Client: Which surface does this minibinder cover on elongation factor 1-beta from a Heimdallarchaeota archaeon?

The target is MSNVLSILKVIPTSPEANREELLAKAKGELSEGLEIEILKYEEEPLFFGLVAMKLFVKTVDSDEGSEVLQTFEQRLIDVEEIDNCEVELQTIIDY

The starting binder is QSSSRFYDILRFIANIYRLFIEELAGGSPEEQKERIIDEYEREFSKIKDPREKRRLEVFFENVLRYFDENLDEFLEELERFGLFAARLQ

Co-folded model of the target and the binder:
Amino acid sequence: MSNVLSILKVIPTSPEANREELLAKAKGELSEGLEIEILKYEEEPLFFGLVAMKLFVKTVDSDEGSEVLQTFEQRLIDVEEIDNCEVELQTIIDY
Amino acid sequence: QSSSRFYDILRFIANIYRLFIEELAGGSPEEQKERIIDEYEREFSKIKDPREKRRLEVFFENVLRYFDENLDEFLEELERFGLFAARLQ
């Protein structure tokens, strides 16, 4: 079974954003009903205390998996405390 | 993809970056701080949404804190912005 690994770069609105709470939201309500798994989480300092959240997510390598990822991205960008969500990298994985 | 909620912050910092890094900002620390405040006020006046105004205000206070506490660190953060902005190209 082939899957797609996507690295989503999520930028909160401010240095004061609660990234732990945002991550919990991403793992919970934002992924609800979606066939998606967050494999890894990393933080990337940007400038003046602003920190990007890097979500390593797995979806099925199919049209349905692509739609799941699109939905998840839209849910992220719709969060008031999130200013930007972009796919930084995508690759096919066998796990 | 439009990052409208982040765009006001990016414009503000880009203006500061130009003043300090590209234009070799001069003057006393007081004059430099006044330029930062002027750029903030210019961007702040363009925003209609109260939430966006508050976000820029919070970020501005953070930028001023860096400037007041350590000018070298402030400049290092501007350089980090420059690297970030280059990747958006």

Consultant: It covers a hydrophobic loop bearing target Phe47 and Phe48, the stretch from Ile11 to Glu16, and an acidic patch around Glu80 and Asp83. Every structure and outcome here is a prediction, with no measurement behind it.

Client: What about the binder mutant F6L/N62S?

Consultant: Phe6, in helix 1, touches target Ile11, Leu50 and Asp83. Asn62, in helix 3, touches target Pro15 and hydrogen-bonds to the Phe48 backbone. The mutant ranks far lower, with no reliable placement. Serine may be too short for that bond, but either mutation could be responsible.

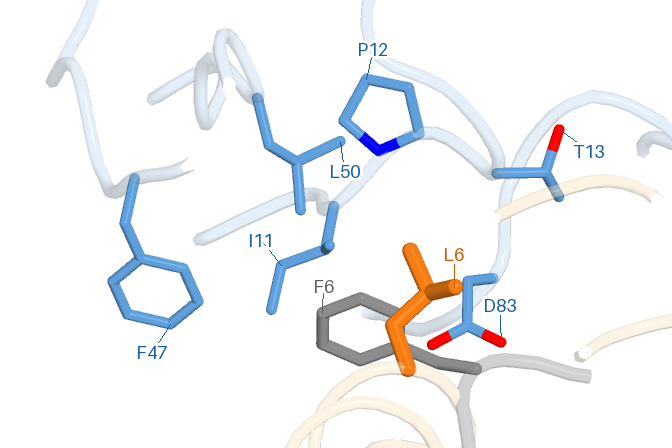
F6L near target Ile11, Leu50 and Asp83, with the old side chain gray, the new one orange and target residues blue. In every panel, a dashed line is a polar contact in that particular model; the description keeps to bonds found in a majority of the models.

Client: And F6L/E77Q?

Consultant: Besides Phe6, this changes Glu77 in helix 4, which lies against target Phe48 and hydrogen-bonds to its backbone. It ranks higher and becomes the parent sequence. Leu6 trades target Ile11 for Thr13 and gains a backbone hydrogen bond to Asp83. Gln77 keeps glutamate's contacts, and shedding a charge may suit this acidic target, though the credit cannot be divided.

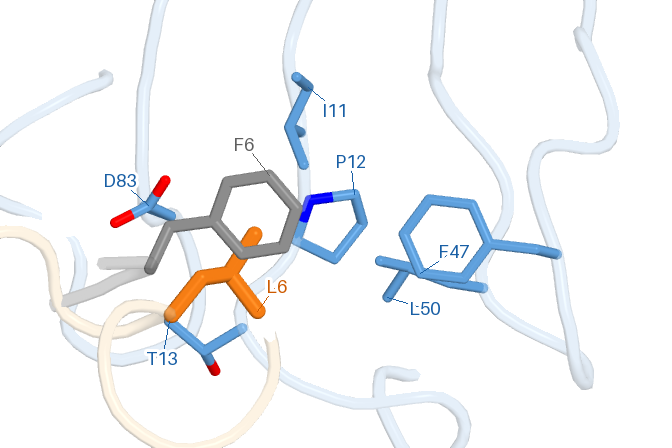
F6L beside target Thr13, Leu50 and Asp83.

Client: How does R5Y/V63L fare?

Consultant: Arg5, in the opening loop, touches target Thr13 and Asp83 and hydrogen-bonds to the backbone at Ile77, Val79, Ile82 and Asp83. Val63, in helix 3, touches target Phe48. The pair is expected to hurt. Leu63 still meets Phe48, but Tyr5 only rests against Asp83, so the lost hydrogen bonds plausibly contribute.

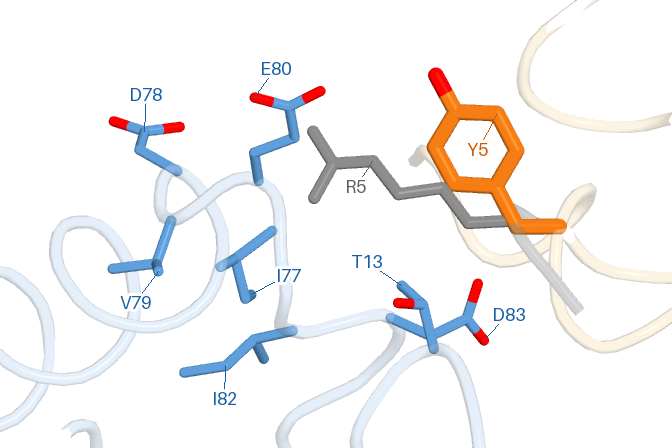
R5Y near target Ile77, Val79, Ile82 and Asp83.

Client: What about V63S alone?

Consultant: Val63 offers target Phe48 a small hydrophobic surface. Serine ranks much lower, and the binder's position becomes uncertain. A hydroxyl is probably a poor substitute for methyl groups against that ring.

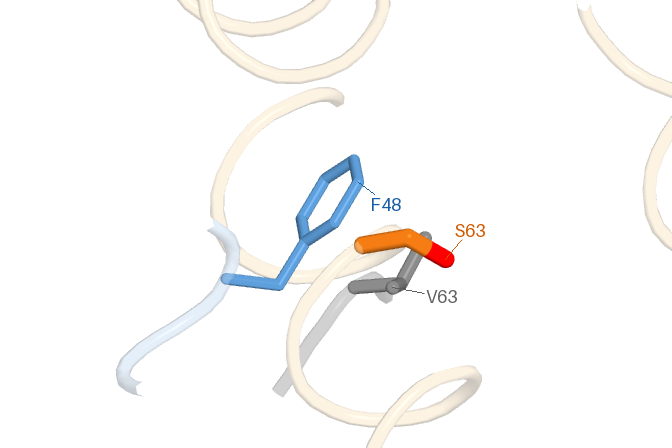
V63S beside target Phe48.

Client: And R5K/V58A?

Consultant: Arg5 bonds to the target backbone around Ile82, while Val58, in helix 3, touches target Pro15 and Glu16. This is expected to help, and both mutations enter the parent sequence. Lys5 exchanges the bond to target Ile77 for one to Glu80, and Ala58 keeps valine's partners. Lysine's ammonium may suit the clustered carbonyls, or alanine may ease the fit.

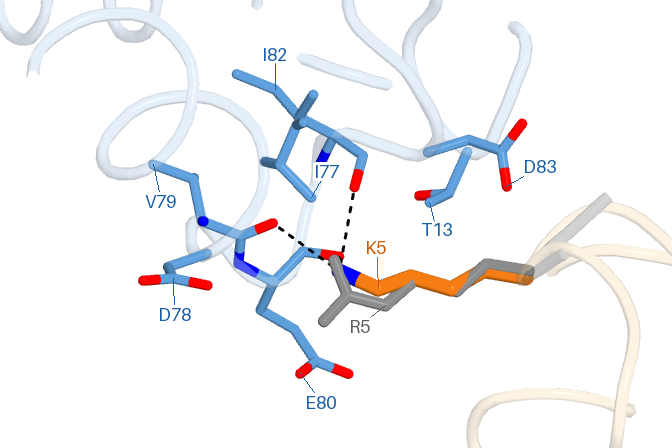
R5K near target Val79, Glu80, Ile82 and Asp83.

Client: What does F59L do?

Consultant: Phe59, in helix 3, contacts target Pro15 and Phe47. Leucine ranks higher and is carried into the parent sequence. It keeps Pro15 and meets Phe48 instead of Phe47, suggesting that a smaller hydrophobic side chain fits better between these loops.

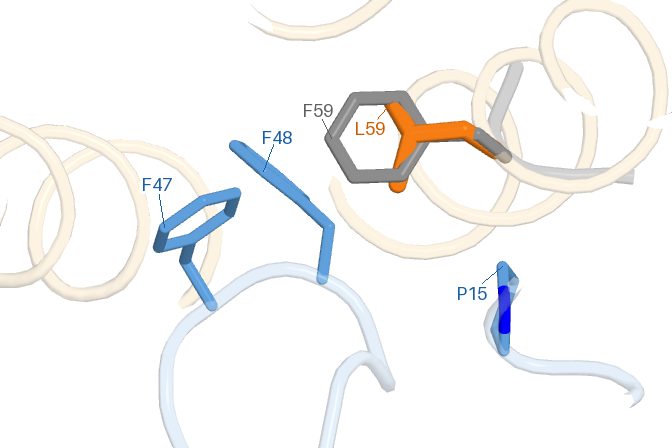
F59L among target Pro15, Phe47 and Phe48.

Client: And N62S by itself?

Consultant: Asn62 now lies against target Phe48 and bonds to its backbone. The mutant ranks far lower, without a dependable binding position. Serine probably cannot reach as the amide does, which could also explain the F6L/N62S result.

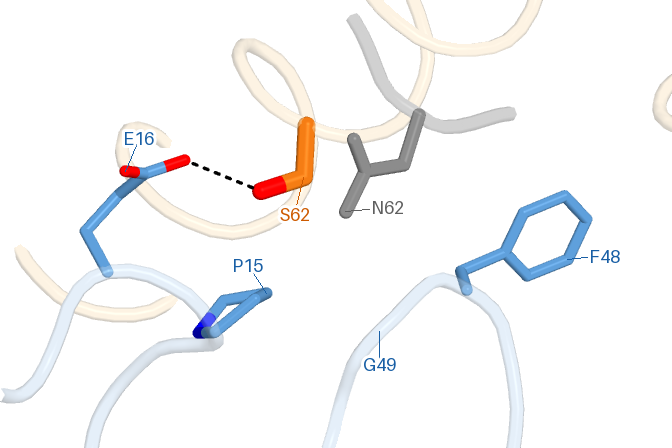
N62S near target Pro15, Phe48 and Gly49.

Client: How about R51K/E61R?

Consultant: Both sit in helix 3, where Arg51 forms a salt bridge with target Glu80 and Glu61 lies near the like-charged target Glu16. The ranking is about level, so the parent sequence stays. Lys51 preserves its bridge. Arg61 gains one with Glu16 while binder Arg54 loses its own, so the changes may cancel.

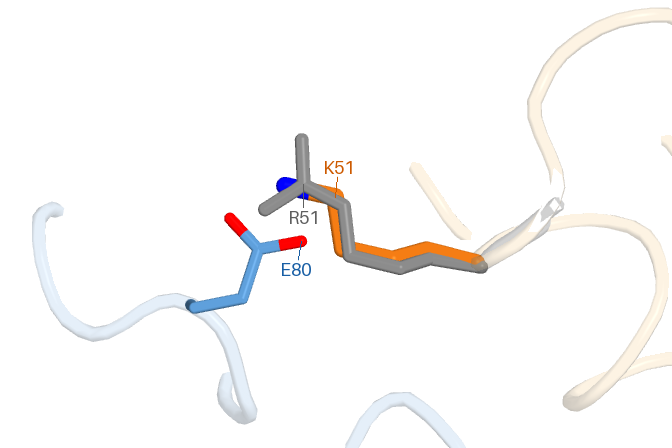
R51K beside target Glu80.

Client: And K5F/L59K?

Consultant: Lys5 bonds to target backbone from Val79 to Asp83, and Leu59 touches target Pro15 and Phe48. Together the mutations are expected to hurt badly, and no trustworthy complex emerges. Phenylalanine's ring cannot donate those bonds, and lysine brings charge to a hydrophobic spot. Either might suffice.

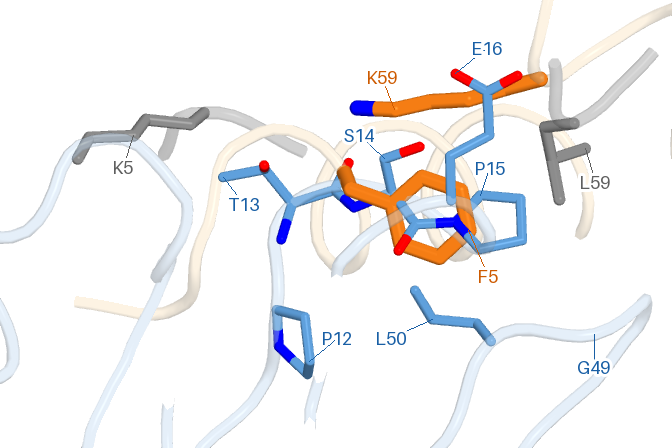
K5F/L59K laid onto the parent's pose, near target Thr13, Pro15 and Leu50.

Client: What of R51K/Q77M?

Consultant: Arg51 pairs with target Glu80, and Gln77 bonds to the target Phe48 backbone. This mutant ranks far lower and has no settled placement. Since Lys51 is tolerated alongside E61R, suspicion falls on methionine, which lacks glutamine's hydrogen-bonding amide.

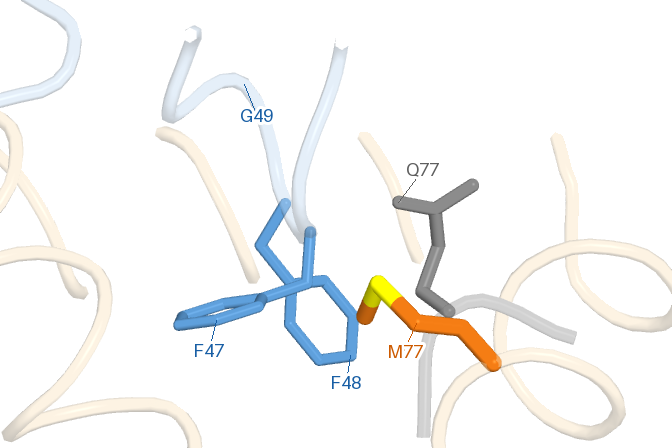
Q77M laid onto the parent's pose, near target Phe47, Phe48 and Gly49.

Client: And F81Y?

Consultant: Phe81, in helix 4, rests against target Phe47. Adding the hydroxyl is expected to hurt considerably. Tyr81 still touches Phe47, but binder Arg51 loses close packing with target Glu80, as does Ala58 with Pro15. The hydroxyl may nudge the binder out of position, though the contacts hardly explain so large a drop.

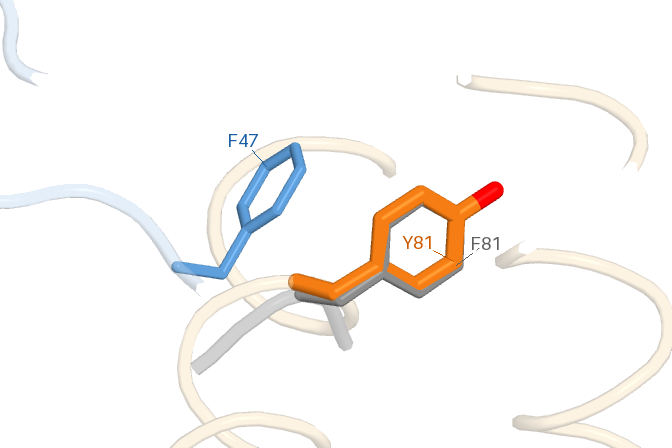
F81Y beside target Phe47.

Client: How does V63W/F74Y compare?

Consultant: Val63 and Phe74, the latter in helix 4, both line the pocket for target Phe48. The mutant ranks far below the parent sequence, and its docking is unresolved. Tryptophan may crowd the pocket, or tyrosine may bury a hydroxyl.

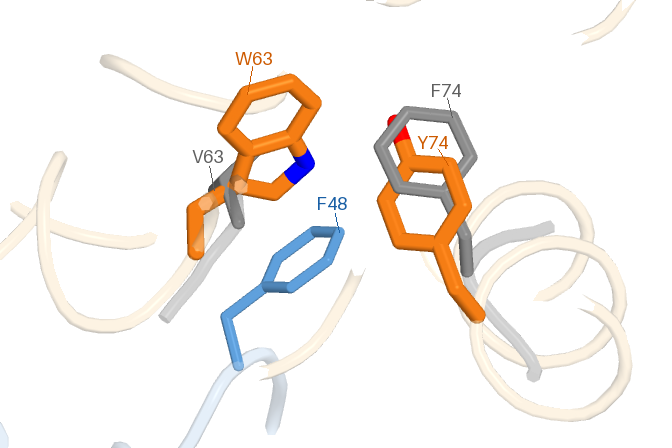
V63W/F74Y laid onto the parent's pose, around target Phe48.

Client: And I9R/N62P?

Consultant: Ile9, in helix 1, just grazes target Thr13, while Asn62 holds the target Phe48 backbone. The pair ranks much lower, with no convincing arrangement on the target. Proline removes the amide and could distort helix 3, although the large, charged Arg9 may also contribute.

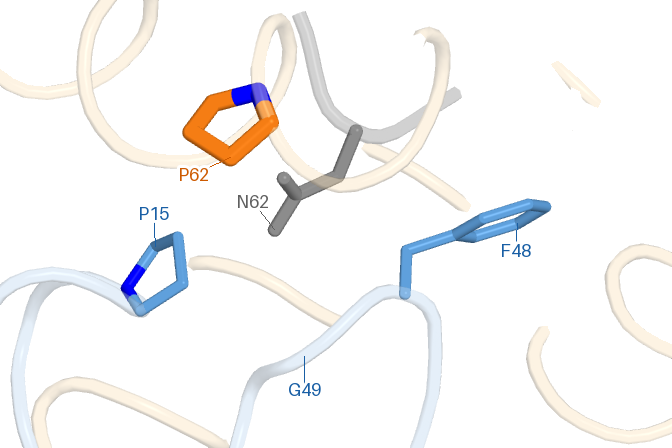
N62P laid onto the parent's pose, near target Pro15, Phe48 and Gly49.

Client: What about R55L/A58S?

Consultant: Arg55, in helix 3, touches target Thr13 and Ser14, hydrogen-bonds to Thr13 and the Glu80 backbone, and forms a salt bridge with Glu80. Ala58 meets target Pro15 and Glu16. A large drop in rank follows. Leu55 retains only a touch on Thr13, and Ser58 merely brushes its neighbors. Losing arginine's polar network is a likely cause, but the mutations are not separated here.

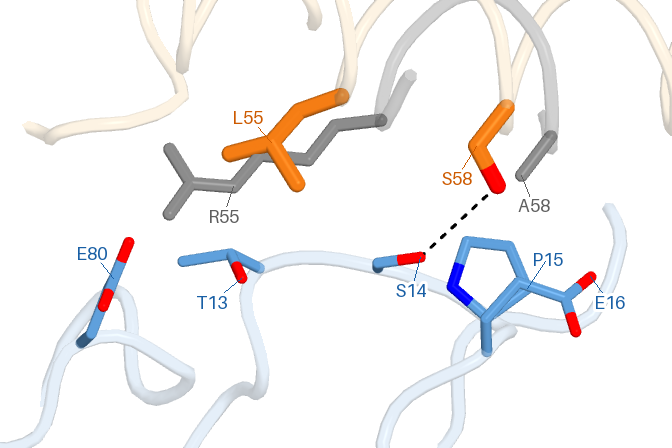
R55L/A58S near target Thr13, Ser14, Pro15, Glu16 and Glu80.

Client: And Y66F/L78E?

Consultant: Tyr66 in helix 3 and Leu78 in helix 4 both contact target Phe48. This is expected to hurt greatly, leaving the binder's location in doubt. A carboxylate in a hydrophobic pocket seems the likelier problem, but the missing tyrosine hydroxyl cannot be excluded.

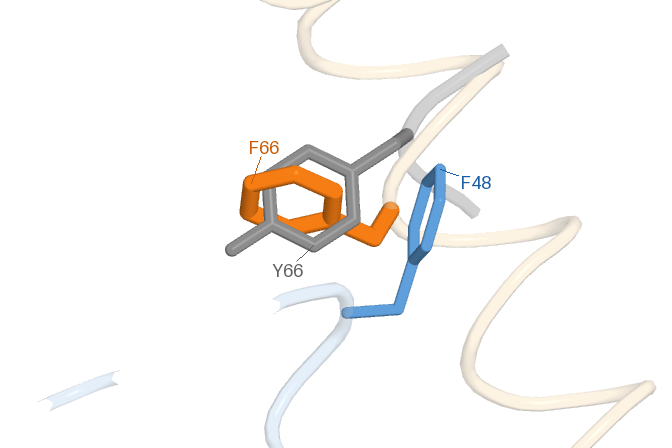
Y66F laid onto the parent's pose, beside target Phe48.

Client: How about L59Y/R80M?

Consultant: Leu59 touches target Pro15 and Phe48, and Arg80, in helix 4, touches target Leu46. The mutant ranks lower. Tyr59 bonds to the target Thr13 backbone and meets Ser14, Pro15 and Leu50, but leaves Phe48. Met80 adds target Pro45. A ring at 59 may again fit less well than leucine, or the lost positive charge at 80 may matter.

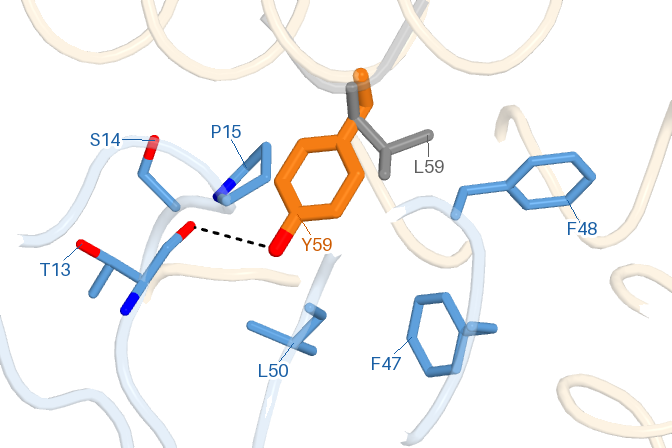
L59Y among target Thr13, Ser14, Pro15, Phe48 and Leu50.

Client: And R55L on its own?

Consultant: Arg55 links target Thr13 and Glu80. Leucine ranks far lower even without A58S. It touches Thr13 and Ser14 but makes neither the hydrogen bonds nor the salt bridge, and binder Arg54 loses target Glu16. Hydrophobic contact apparently cannot replace those polar links.

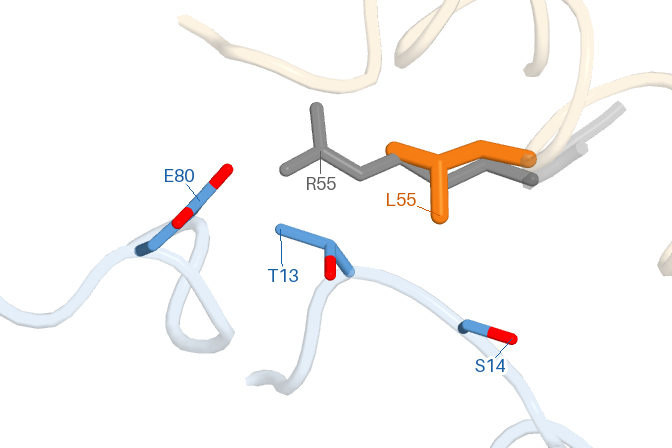
R55L near target Thr13, Ser14 and Glu80.

Client: What does V63I do?

Consultant: Val63 borders target Phe48, and isoleucine is one carbon larger. It is expected to hurt. Ile63 keeps that contact, but binder Leu6 loses target Leu50 and binder Arg80 loses target Leu46. Together with the other substitutions here, this suggests a pocket sized for valine.

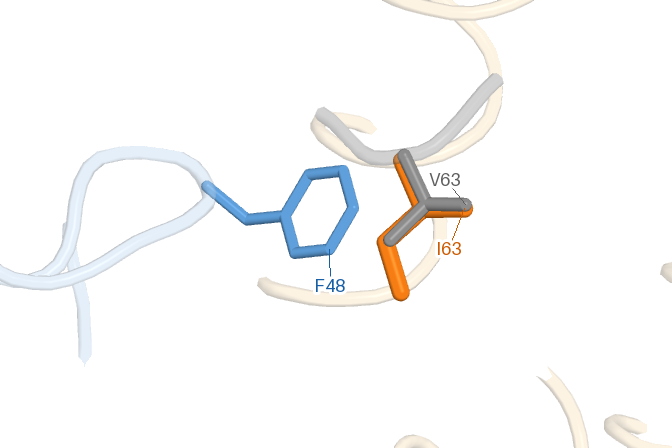
V63I beside target Phe48.

Client: And R55Y/R87W?

Consultant: Arg55 bridges to target Glu80. Arg87, in helix 4, bridges to target Glu44 while lying near the like-charged Lys9. The mutant ranks far lower. Tyr55 touches target Thr13 and Ser14 without arginine's bonds, and Trp87 finds no lasting partner. Given R55L, losing Arg55 may be enough, so the role of Arg87 remains open.

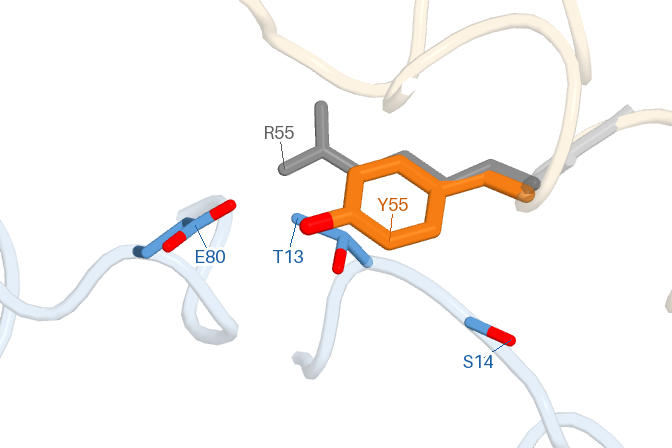
R55Y near target Thr13, Ser14 and Glu80.

Client: Which design is best overall?

Consultant: The one carrying R5K/F6L/V58A/F59L/E77Q. It ranks far higher than the start, and its interface is predicted with confidence.

Its sequence is QSSSKLYDILRFIANIYRLFIEELAGGSPEEQKERIIDEYEREFSKIKDPREKRRLEALFENVLRYFDENLDEFLEQLERFGLFAARLQ

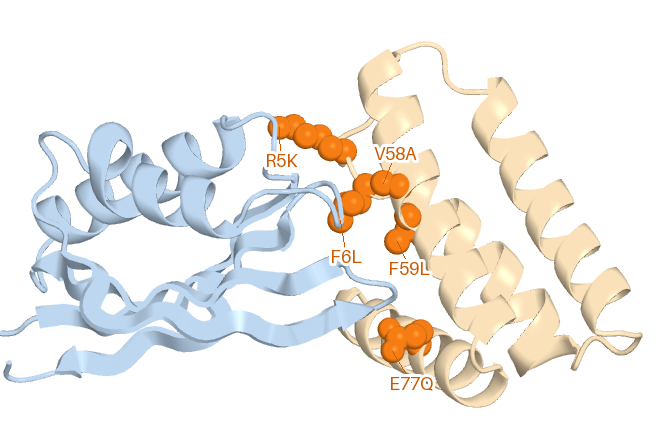
The final complex, with the target pale blue, the binder pale orange and side chains that differ from the start as orange spheres.

Client: So what does this target want from a binder?

Consultant: The predictions favor a snug hydrophobic pocket around target Phe48, built from binder Ile13, Leu59, Val63, Tyr66, Phe74 and Leu78, with Phe81 and Phe84 against target Phe47. Leucine is preferred at 59, valine at 63 and a ring without a hydroxyl at 81. At the rim, the amides of binder Asn62 and Gln77 bond to the Phe48 backbone.

On the acidic side, they favor binder Arg55 linking target Thr13 and Glu80, a positive residue at 51, and Lys5 reaching the backbone around target Ile82. Leu6 and Ala58 fit nearby, though each is only seen to help alongside another mutation.

They argue against crowding the pocket, putting polar or charged groups inside it, shortening Asn62, or trading the polar anchors for hydrophobic side chains.